Interviewer: How does a small protein hold on to a surface where greasy side chains lie among charged ones? That is the problem on this DUF2267 domain-containing protein, faced here by a 65-residue minibinder.

The target is: MASTGLDVWDKTIQTTNAWLMDVMEETGADRRLAWHALGAVLRTMRDRIPAELAAHLGAQLPLLVRGAFYDQHRPSRRPEDYRSLGEFQERVAAQMRDAKPVDTRLAILGVFQTLERHVEPGQLDKVVDALPFEVRALWPSRADGDRETARGEATRGV

The starting binder is: SNLTPAEAKATRREINDLFIELFEKYGYLPDDDPRAQRLERLYDEYRRTGDPTPLMAELKRLLAQ

Backbone model:
């Protein structure tokens, strides 16, 4: 990718592409669809967890991903309180209605794996624990994350 | 655990598929349902230790009913 000449733009583009490549690998989606899946799952999580935890999660996201995370956010609304996986899946699917169809299950799993690889475990644990169990059950184990093995870096606020 | 990274990934996907199948079969299990409580404890242990054996055995047992 050609340099933009501004370090913060170049870094967030590079970091976002790394996240998208992980989602693409897990889902088989192309990059455009992976971007939609990433946003859809993140916004669905945003709307289901307490606002304080949503803000903490947002602070851990690359700058461009954070923009998608907050898109159409209505901060005065209370978190939703549904508990089934099906209700979570319906909301992800609704967020992706205008994109080419992708298996909603694969979108969820791919994004959860991507978050586990890139976000600091201590911050992520609180967010994961706030999800209903049927959604939390789809989260990867820490042994599966291997983020320390791959790079030893996590994306923090870029 | 003793799993390679590839084996761990395959095991994770199997566990996720079993959970999805179970939730489709039984629908939502309330938080006070003994099955949900037991699965949650076994899942938390698996997430912490990486040992899938007790969780997979329980998932398969419930799916066989």
């Amino acid at each position: 990718m050609a340099s933009t000449g501004l370090d913060v733009w170049d870094k967030t583009i590079q970091t976002t592409n790394a996240w998208l490549m992980d989602v693409m690998e897990e889902t088989g989606a192309d990059r455009r669809l992976a971007w939609h899946a990433l946003g859809a799952v993140l916004r669905t999580m945003r709307d289901r967890i307490p606002a304080e935890l949503a803000a903490h999660l947002g602070a851990q996201l690359p700058l461009l991903v954070r923009g998608a995370f907050y898109d159409q956010h209505r901060p005065s609304r209370r978190p939703e309180d549904y508990r089934s996986l099906g209700e979570f899946q319906e909301r992800v699917a609704a967020q992706m209605r205008d994109a080419k169809p992708v298996d909603t299950r694969l979108a969820i799993l791919g994004v959860f794996q991507t978050l586990e690889r890139h976000v600091e475990p201590g911050q992520l644990d609180k967010v994961v624990d706030a999800l209903p169990f049927e959604v939390r059950a789809l989260w990867p184990s820490r042994a599966d994350g291997d983020r320390e093995t791959a790079r030893g870096e996590a994306t923090r606020g870029v | 655990s003793n799993l390679t990274p590839a084996e761990a990934k395959a095991t994770r996907r199997e566990i996720n598929d079993l959970f999805i199948e179970l939730f489709e079969k039984y629908g939502y299990l309330p938080d006070d349902d003994p099955r949900a409580q037991r699965l949650e404890r076994l899942y938390d242990e698996y997430r912490r230790t990486g040992d899938p054996t007790p969780l997979m055995a329980e998932l398969k047992r419930l799916l066989a009913q």

Designer: It has to cover nonpolar surface without stranding polar groups away from water. Every structure and outcome here is computed, with no experimental confirmation. Each candidate is compared with the parent sequence, the best design so far, and residues are the binder's unless I assign them to the target.

Interviewer: Could L29F cost the binder some of its predicted grip?

Designer: Yes, the modelled grip loosens, so leucine stays. Leu29, in the loop after helix 1, makes a backbone hydrogen bond to target Glu134, while the variant has no reliable placement. Phenylalanine has the same backbone, so that contact doesn't explain the loss.

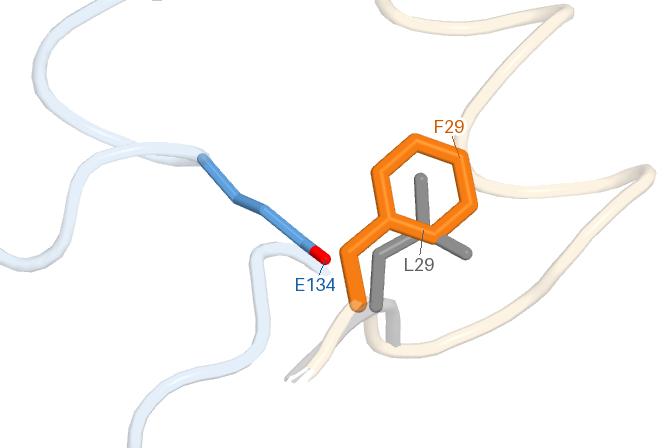
L29F beside target Glu134, with the old side chain gray, the new one orange and target residues blue. Throughout, dashed lines are the polar contacts of just the one model drawn; a bond that most other predictions lack is treated as absent in the text.

Interviewer: Is the E40S/R47M candidate predicted to bind more tightly than the parent sequence?

Designer: No, predicted binding is far weaker. On helix 2, Glu40 lies against target Phe133 and pairs with target Arg136. Arg47 forms salt bridges with the target's Glu116 and Asp125 and bonds to its Pro140 backbone. The variant doesn't dock convincingly, and neither substitution can be blamed alone.

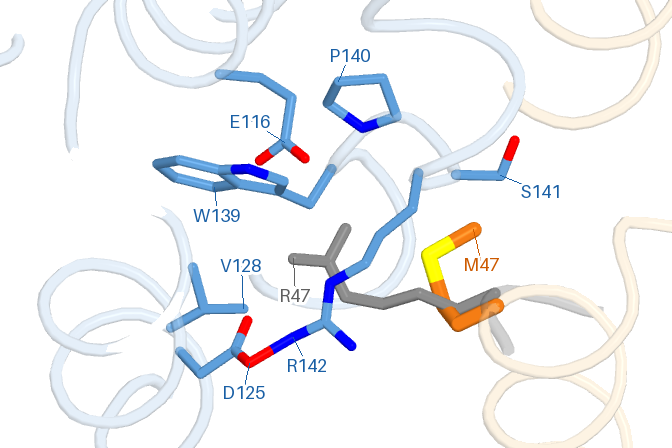
R47M laid onto the earlier pose, near target Glu116, Asp125, Pro140 and Arg142.

Interviewer: Could R47D boost the computed affinity?

Designer: No, it is predicted to reduce it sharply, leaving the pose uncertain. An acid replaces the arginine that pairs with target Glu116 and Asp125, so attraction plausibly turns into repulsion.

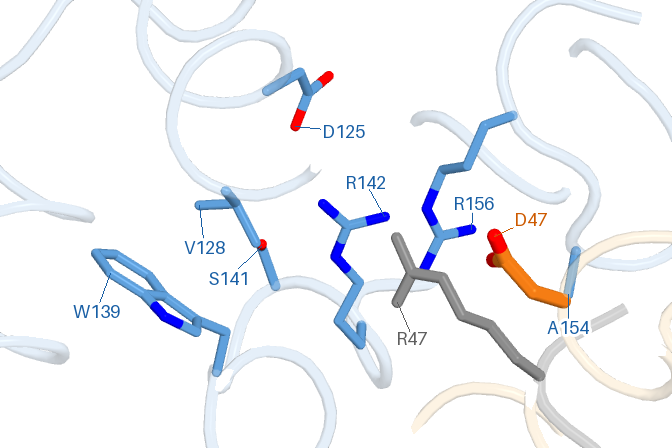
R47D with target Asp125, Val128, Trp139 and Arg142.

Interviewer: Does D31P raise, lower or preserve predicted binding?

Designer: It raises it in the model, and Pro31 enters the parent sequence. The loop gives up the salt bridge from Asp31 to target Arg83, and proline makes no lasting contact, so the contacts don't explain the gain. Its ring may stiffen the loop in a useful shape.

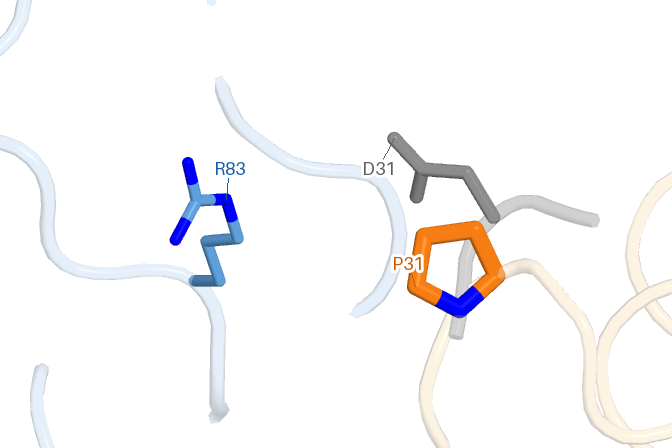
D31P beside target Arg83.

Interviewer: Could N16Y loosen the modelled grip?

Designer: No, the predicted grip tightens greatly, and Tyr16 is carried forward. On helix 1, Asn16 touches target Leu109 and Leu138. Tyrosine keeps those, reaches the target's Leu85, Arg105 and Ile108, and hydrogen-bonds to its Gln89. A ring probably suits this largely nonpolar patch better than an amide does. The binder also shifts: Phe19 trades target Ala137 for target Leu85 and Glu134, and Ile20 leaves target Arg105 and Leu138.

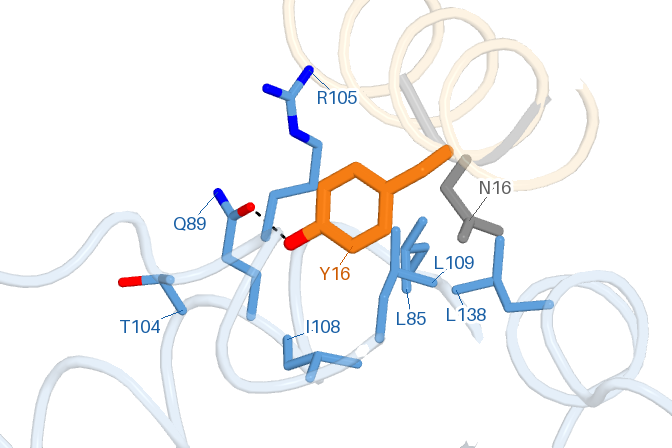
N16Y with the old binder laid onto the new pose, among target Leu85, Gln89, Ile108, Leu109 and Leu138.

Interviewer: Is F23Y/Y43V expected to bind more tightly than the parent sequence?

Designer: Yes, predicted binding is tighter, and both substitutions are kept. On helix 1, Tyr23 retains phenylalanine's contacts with the target's Gly86, Glu87 and Glu90, adds its Ser84, and hydrogen-bonds to that Glu90. On helix 2, the smaller Val43 keeps target Phe133 and Ala137 but releases target Arg136, which now meets the binder's Asp44 and Arg47. Either change could be responsible.

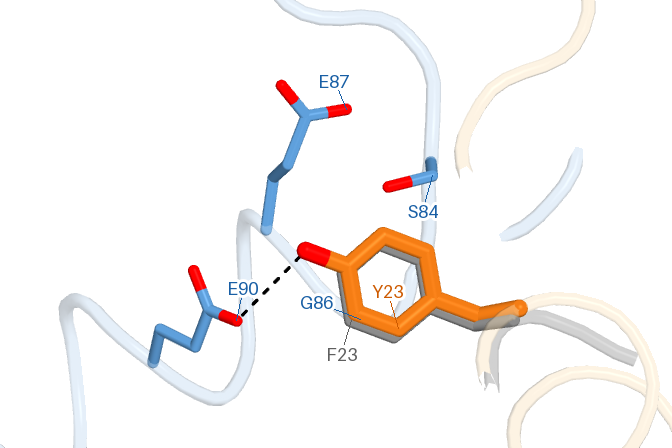
F23Y with target Ser84, Gly86, Glu87 and Glu90.

Interviewer: Could Y16N boost predicted binding?

Designer: No, computed binding falls steeply. With asparagine back in place of the ring and its bond to target Gln89, no dependable pose emerges. Shielding a polar amide from water among the target's leucines may be costly.

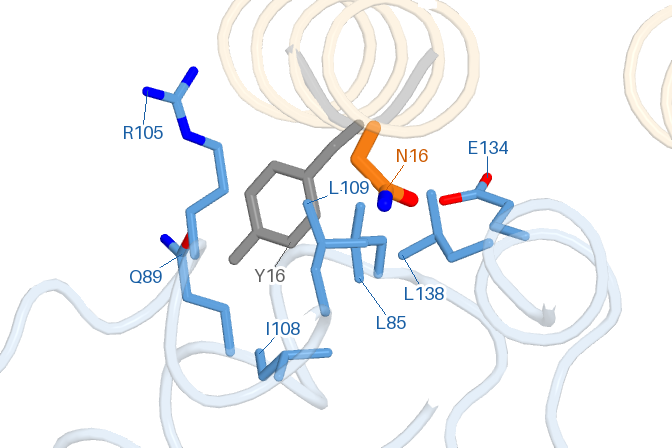
Y16N laid onto the earlier pose, among target Leu85, Gln89, Leu109 and Leu138.

Interviewer: Does Y23R raise, lower or preserve modelled binding?

Designer: It preserves it in the prediction, and a tie leaves the parent sequence unchanged. Arginine swaps the ring's packing and hydrogen bond for a salt bridge to target Glu90, which may compensate.

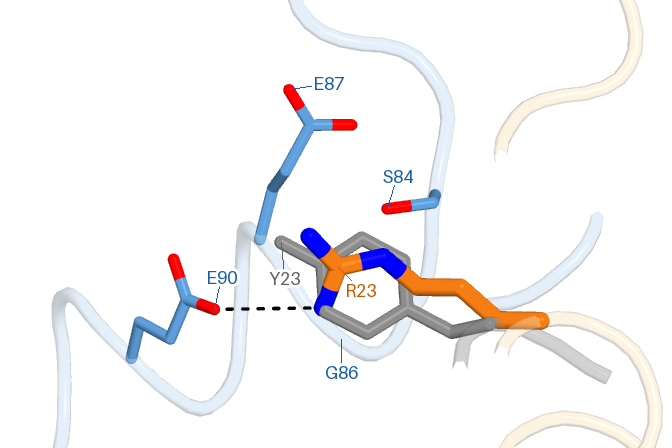
Y23R with target Ser84, Gly86, Glu87 and Glu90.

Interviewer: Could L29Y cost some predicted grip?

Designer: No, the modelled grip stays about the same. In this parent sequence, Leu29 makes a backbone hydrogen bond to target Arg83. Tyrosine has no persistent contact, which suggests that bond is dispensable.

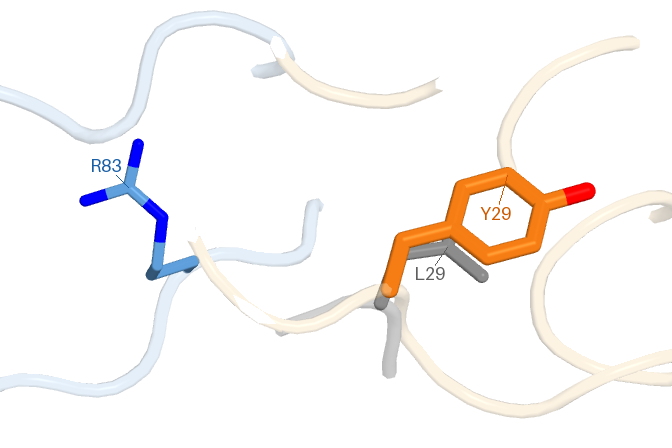
L29Y beside target Arg83.

Interviewer: Does the R12Y candidate bind more tightly in the model?

Designer: No, predicted binding is far weaker, with no trustworthy pose. Arg12, on helix 1, hydrogen-bonds to target Gln113 and rests against target Leu138 and Pro140. A stiff ring probably cannot reproduce that combination of flexible stem and polar tip.

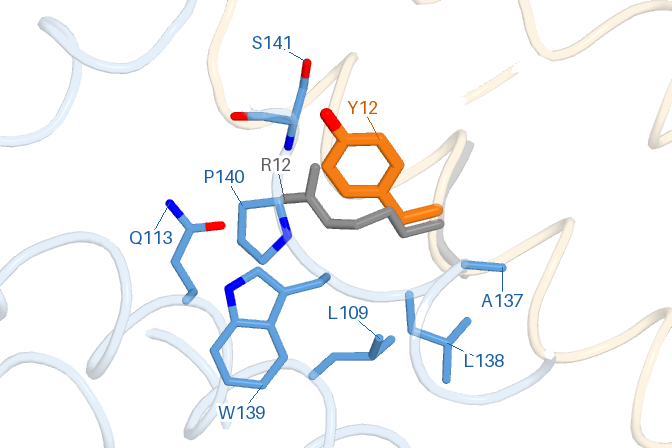
R12Y laid onto the earlier pose, near target Gln113, Leu138 and Pro140.

Interviewer: Could L29W boost the expected affinity?

Designer: No, it is predicted to stay level. Tryptophan keeps the backbone bond to target Arg83, leans on target Phe133 and hydrogen-bonds to target Glu134, while Pro31 loses touch with target Arg83. Added contacts need not bring a net gain.

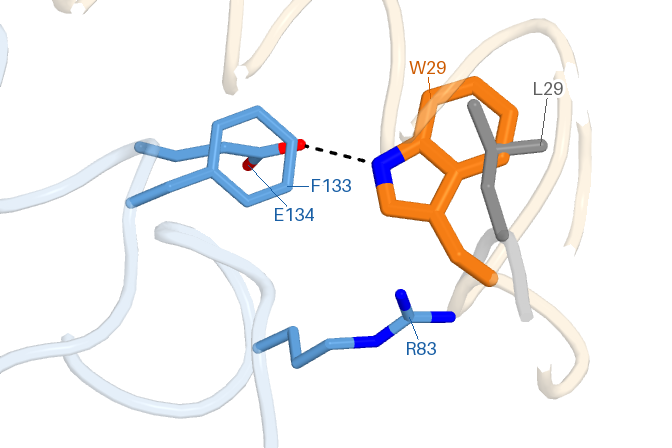
L29W with target Arg83, Phe133 and Glu134.

Interviewer: Does R12V/I15L raise, lower or preserve computed binding?

Designer: It lowers predicted binding greatly, and the pose shifts. Valine loses arginine's hold on target Gln113, Leu138 and Pro140. Nearby on helix 1, Ile15 only grazes target Ala137 and Leu138, and leucine finds no stable partner. Given R12Y, I suspect the lost arginine, though this pair doesn't isolate it.

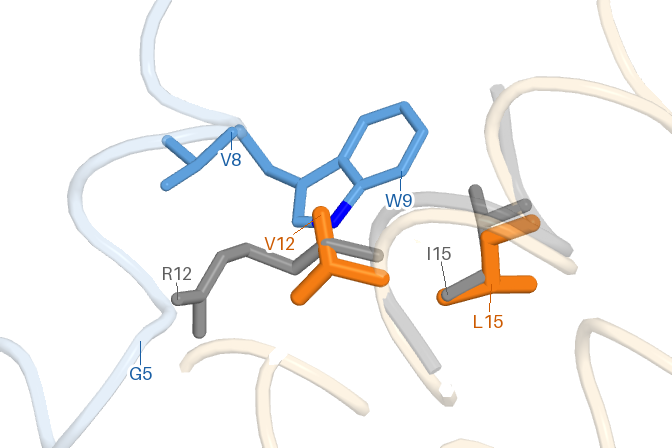
R12V/I15L with the old binder laid onto the new pose, near target Gly5, Val8 and Trp9.

Interviewer: Could R47L weaken the predicted grip?

Designer: No, the modelled grip holds. In this parent sequence, Arg47 no longer pairs with the target's acids. It lies against target Arg136, bonds to that residue's backbone and sits near the like charge of target Arg142. Leucine keeps only the packing, so the lost bond and the relieved repulsion may cancel.

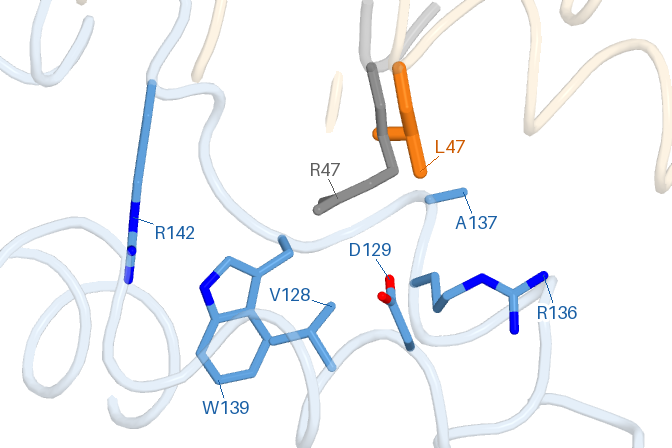
R47L with target Asp129, Arg136 and Arg142.

Interviewer: Is A36Y/R47M predicted to bind more tightly than the parent sequence?

Designer: No, computed binding is essentially unchanged. On helix 2, Tyr36 settles against target Phe133, which alanine only brushes. Met47 contacts target Arg142 instead of target Arg136, and Glu40 loses its salt bridge to the latter. The gains and losses may offset each other.

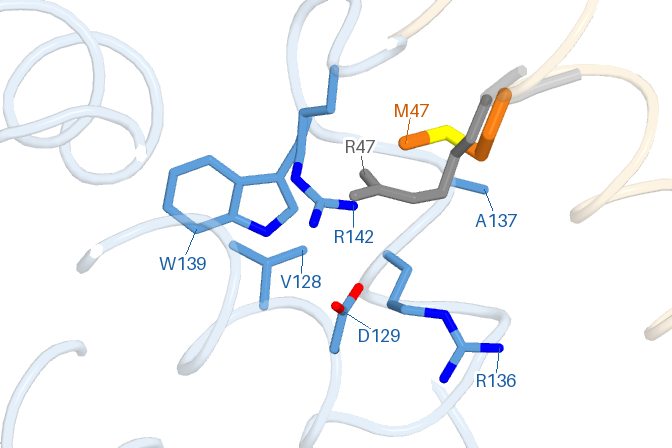
R47M with target Asp129, Arg136 and Arg142.

Interviewer: Could Y23D boost modelled binding?

Designer: No, predicted binding stays level. Aspartate gives up the ring's contacts, bonds to the backbone of target Gly86 and comes near the like charge of target Glu134. Phe19 also regains target Ala137. Position 23 seems to accept quite different polar side chains.

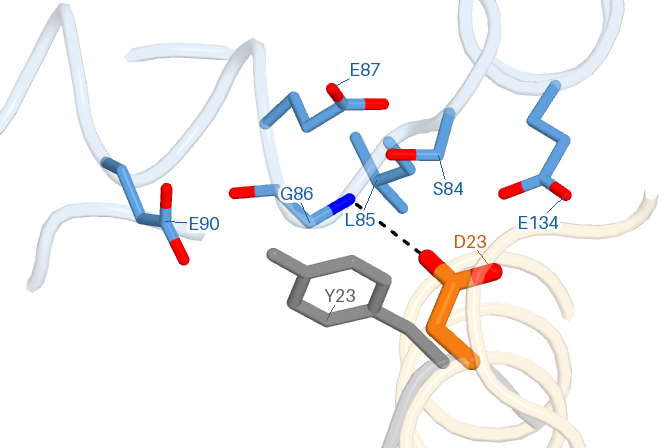
Y23D with target Gly86, Glu90 and Glu134.

Interviewer: Does I15V/F19K raise, lower or preserve expected binding?

Designer: It lowers it severely in the model, with no convincing placement. Ile15 hardly reaches the target, whereas Phe19, on helix 1, nestles against target Leu85, Phe133 and Glu134. Putting a charge where that ring covers nonpolar surface is the likelier cause, but the substitutions come together.

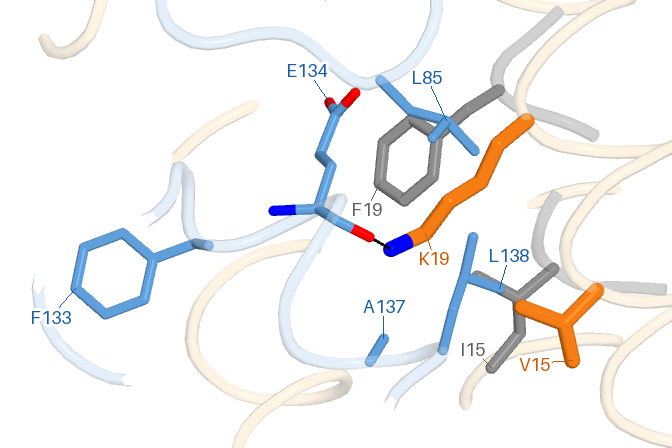
I15V/F19K with target Leu85, Phe133, Glu134, Ala137 and Leu138.

Interviewer: Could Y16A cost the binder some modelled grip?

Designer: No, the predicted grip stays about as before. Of tyrosine's partners, alanine keeps only target Arg105 and Leu138. New contacts may compensate: Arg13 pairs with target Asp103, Ile20 meets target Arg105, and Tyr28 meets target Arg83. So asparagine's trouble here probably reflects its polar amide more than its small size.

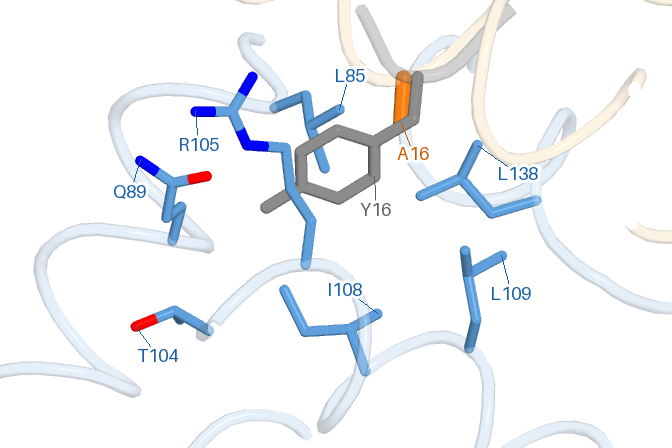
Y16A among target Leu85, Gln89, Arg105 and Leu138.

Interviewer: Is the E40S candidate expected to bind more tightly?

Designer: No, predicted binding is essentially unchanged. Serine still touches target Phe133 but loses the salt bridge to target Arg136, perhaps tolerably because Asp44 also pairs with that arginine. This parent sequence differs from the one behind E40S/R47M, so it cannot settle the cause of that loss.

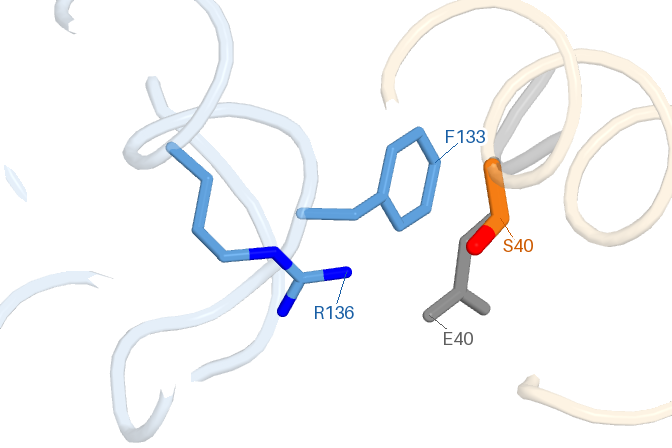
E40S with target Phe133 and Arg136.

Interviewer: Which design ranks best overall?

Designer: The one carrying N16Y/F23Y/D31P/Y43V. Its predicted binding is far better than the starting binder's, and its interface is modelled with confidence.

Its sequence is: SNLTPAEAKATRREIYDLFIELYEKYGYLPPDDPRAQRLERLVDEYRRTGDPTPLMAELKRLLAQ

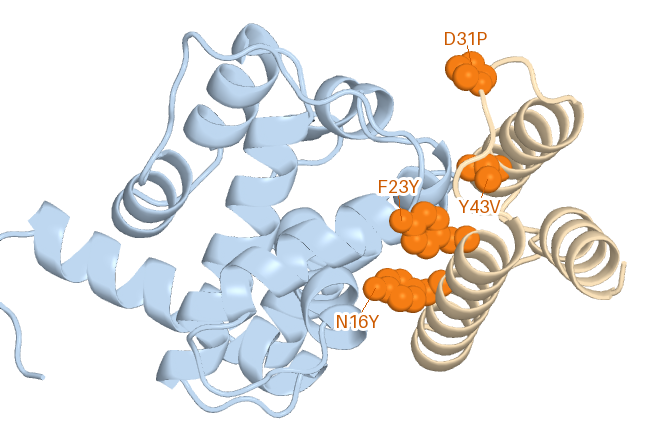
The whole final complex, with the target pale blue, the binder pale orange and side chains that differ from the start as orange spheres.

Interviewer: What does this target want from a binder?

Designer: On helix 1, the predictions favor arginine at 12, reaching target Gln113, and tyrosine at 16, covering the target's leucine-rich patch, though alanine does about as well there. They also appear to favor phenylalanine at 19, against target Leu85 and Phe133. Proline is preferred to aspartate at loop position 31, and Tyr23 and Val43 are favored as a pair. On helix 2, Leu39 and Val43 provide nonpolar cover for target Phe133, with acids nearby for target Arg136.

In the best design, positions 23, 29, 40 and 47 tolerate the replacements tried, although changes involving the last three hurt the starting binder, so tolerance seems to depend on the pose. The predictions argue against asparagine at 16, replacing Arg12, an acid at 47 when it faces the target's acids, and probably a charge at 19.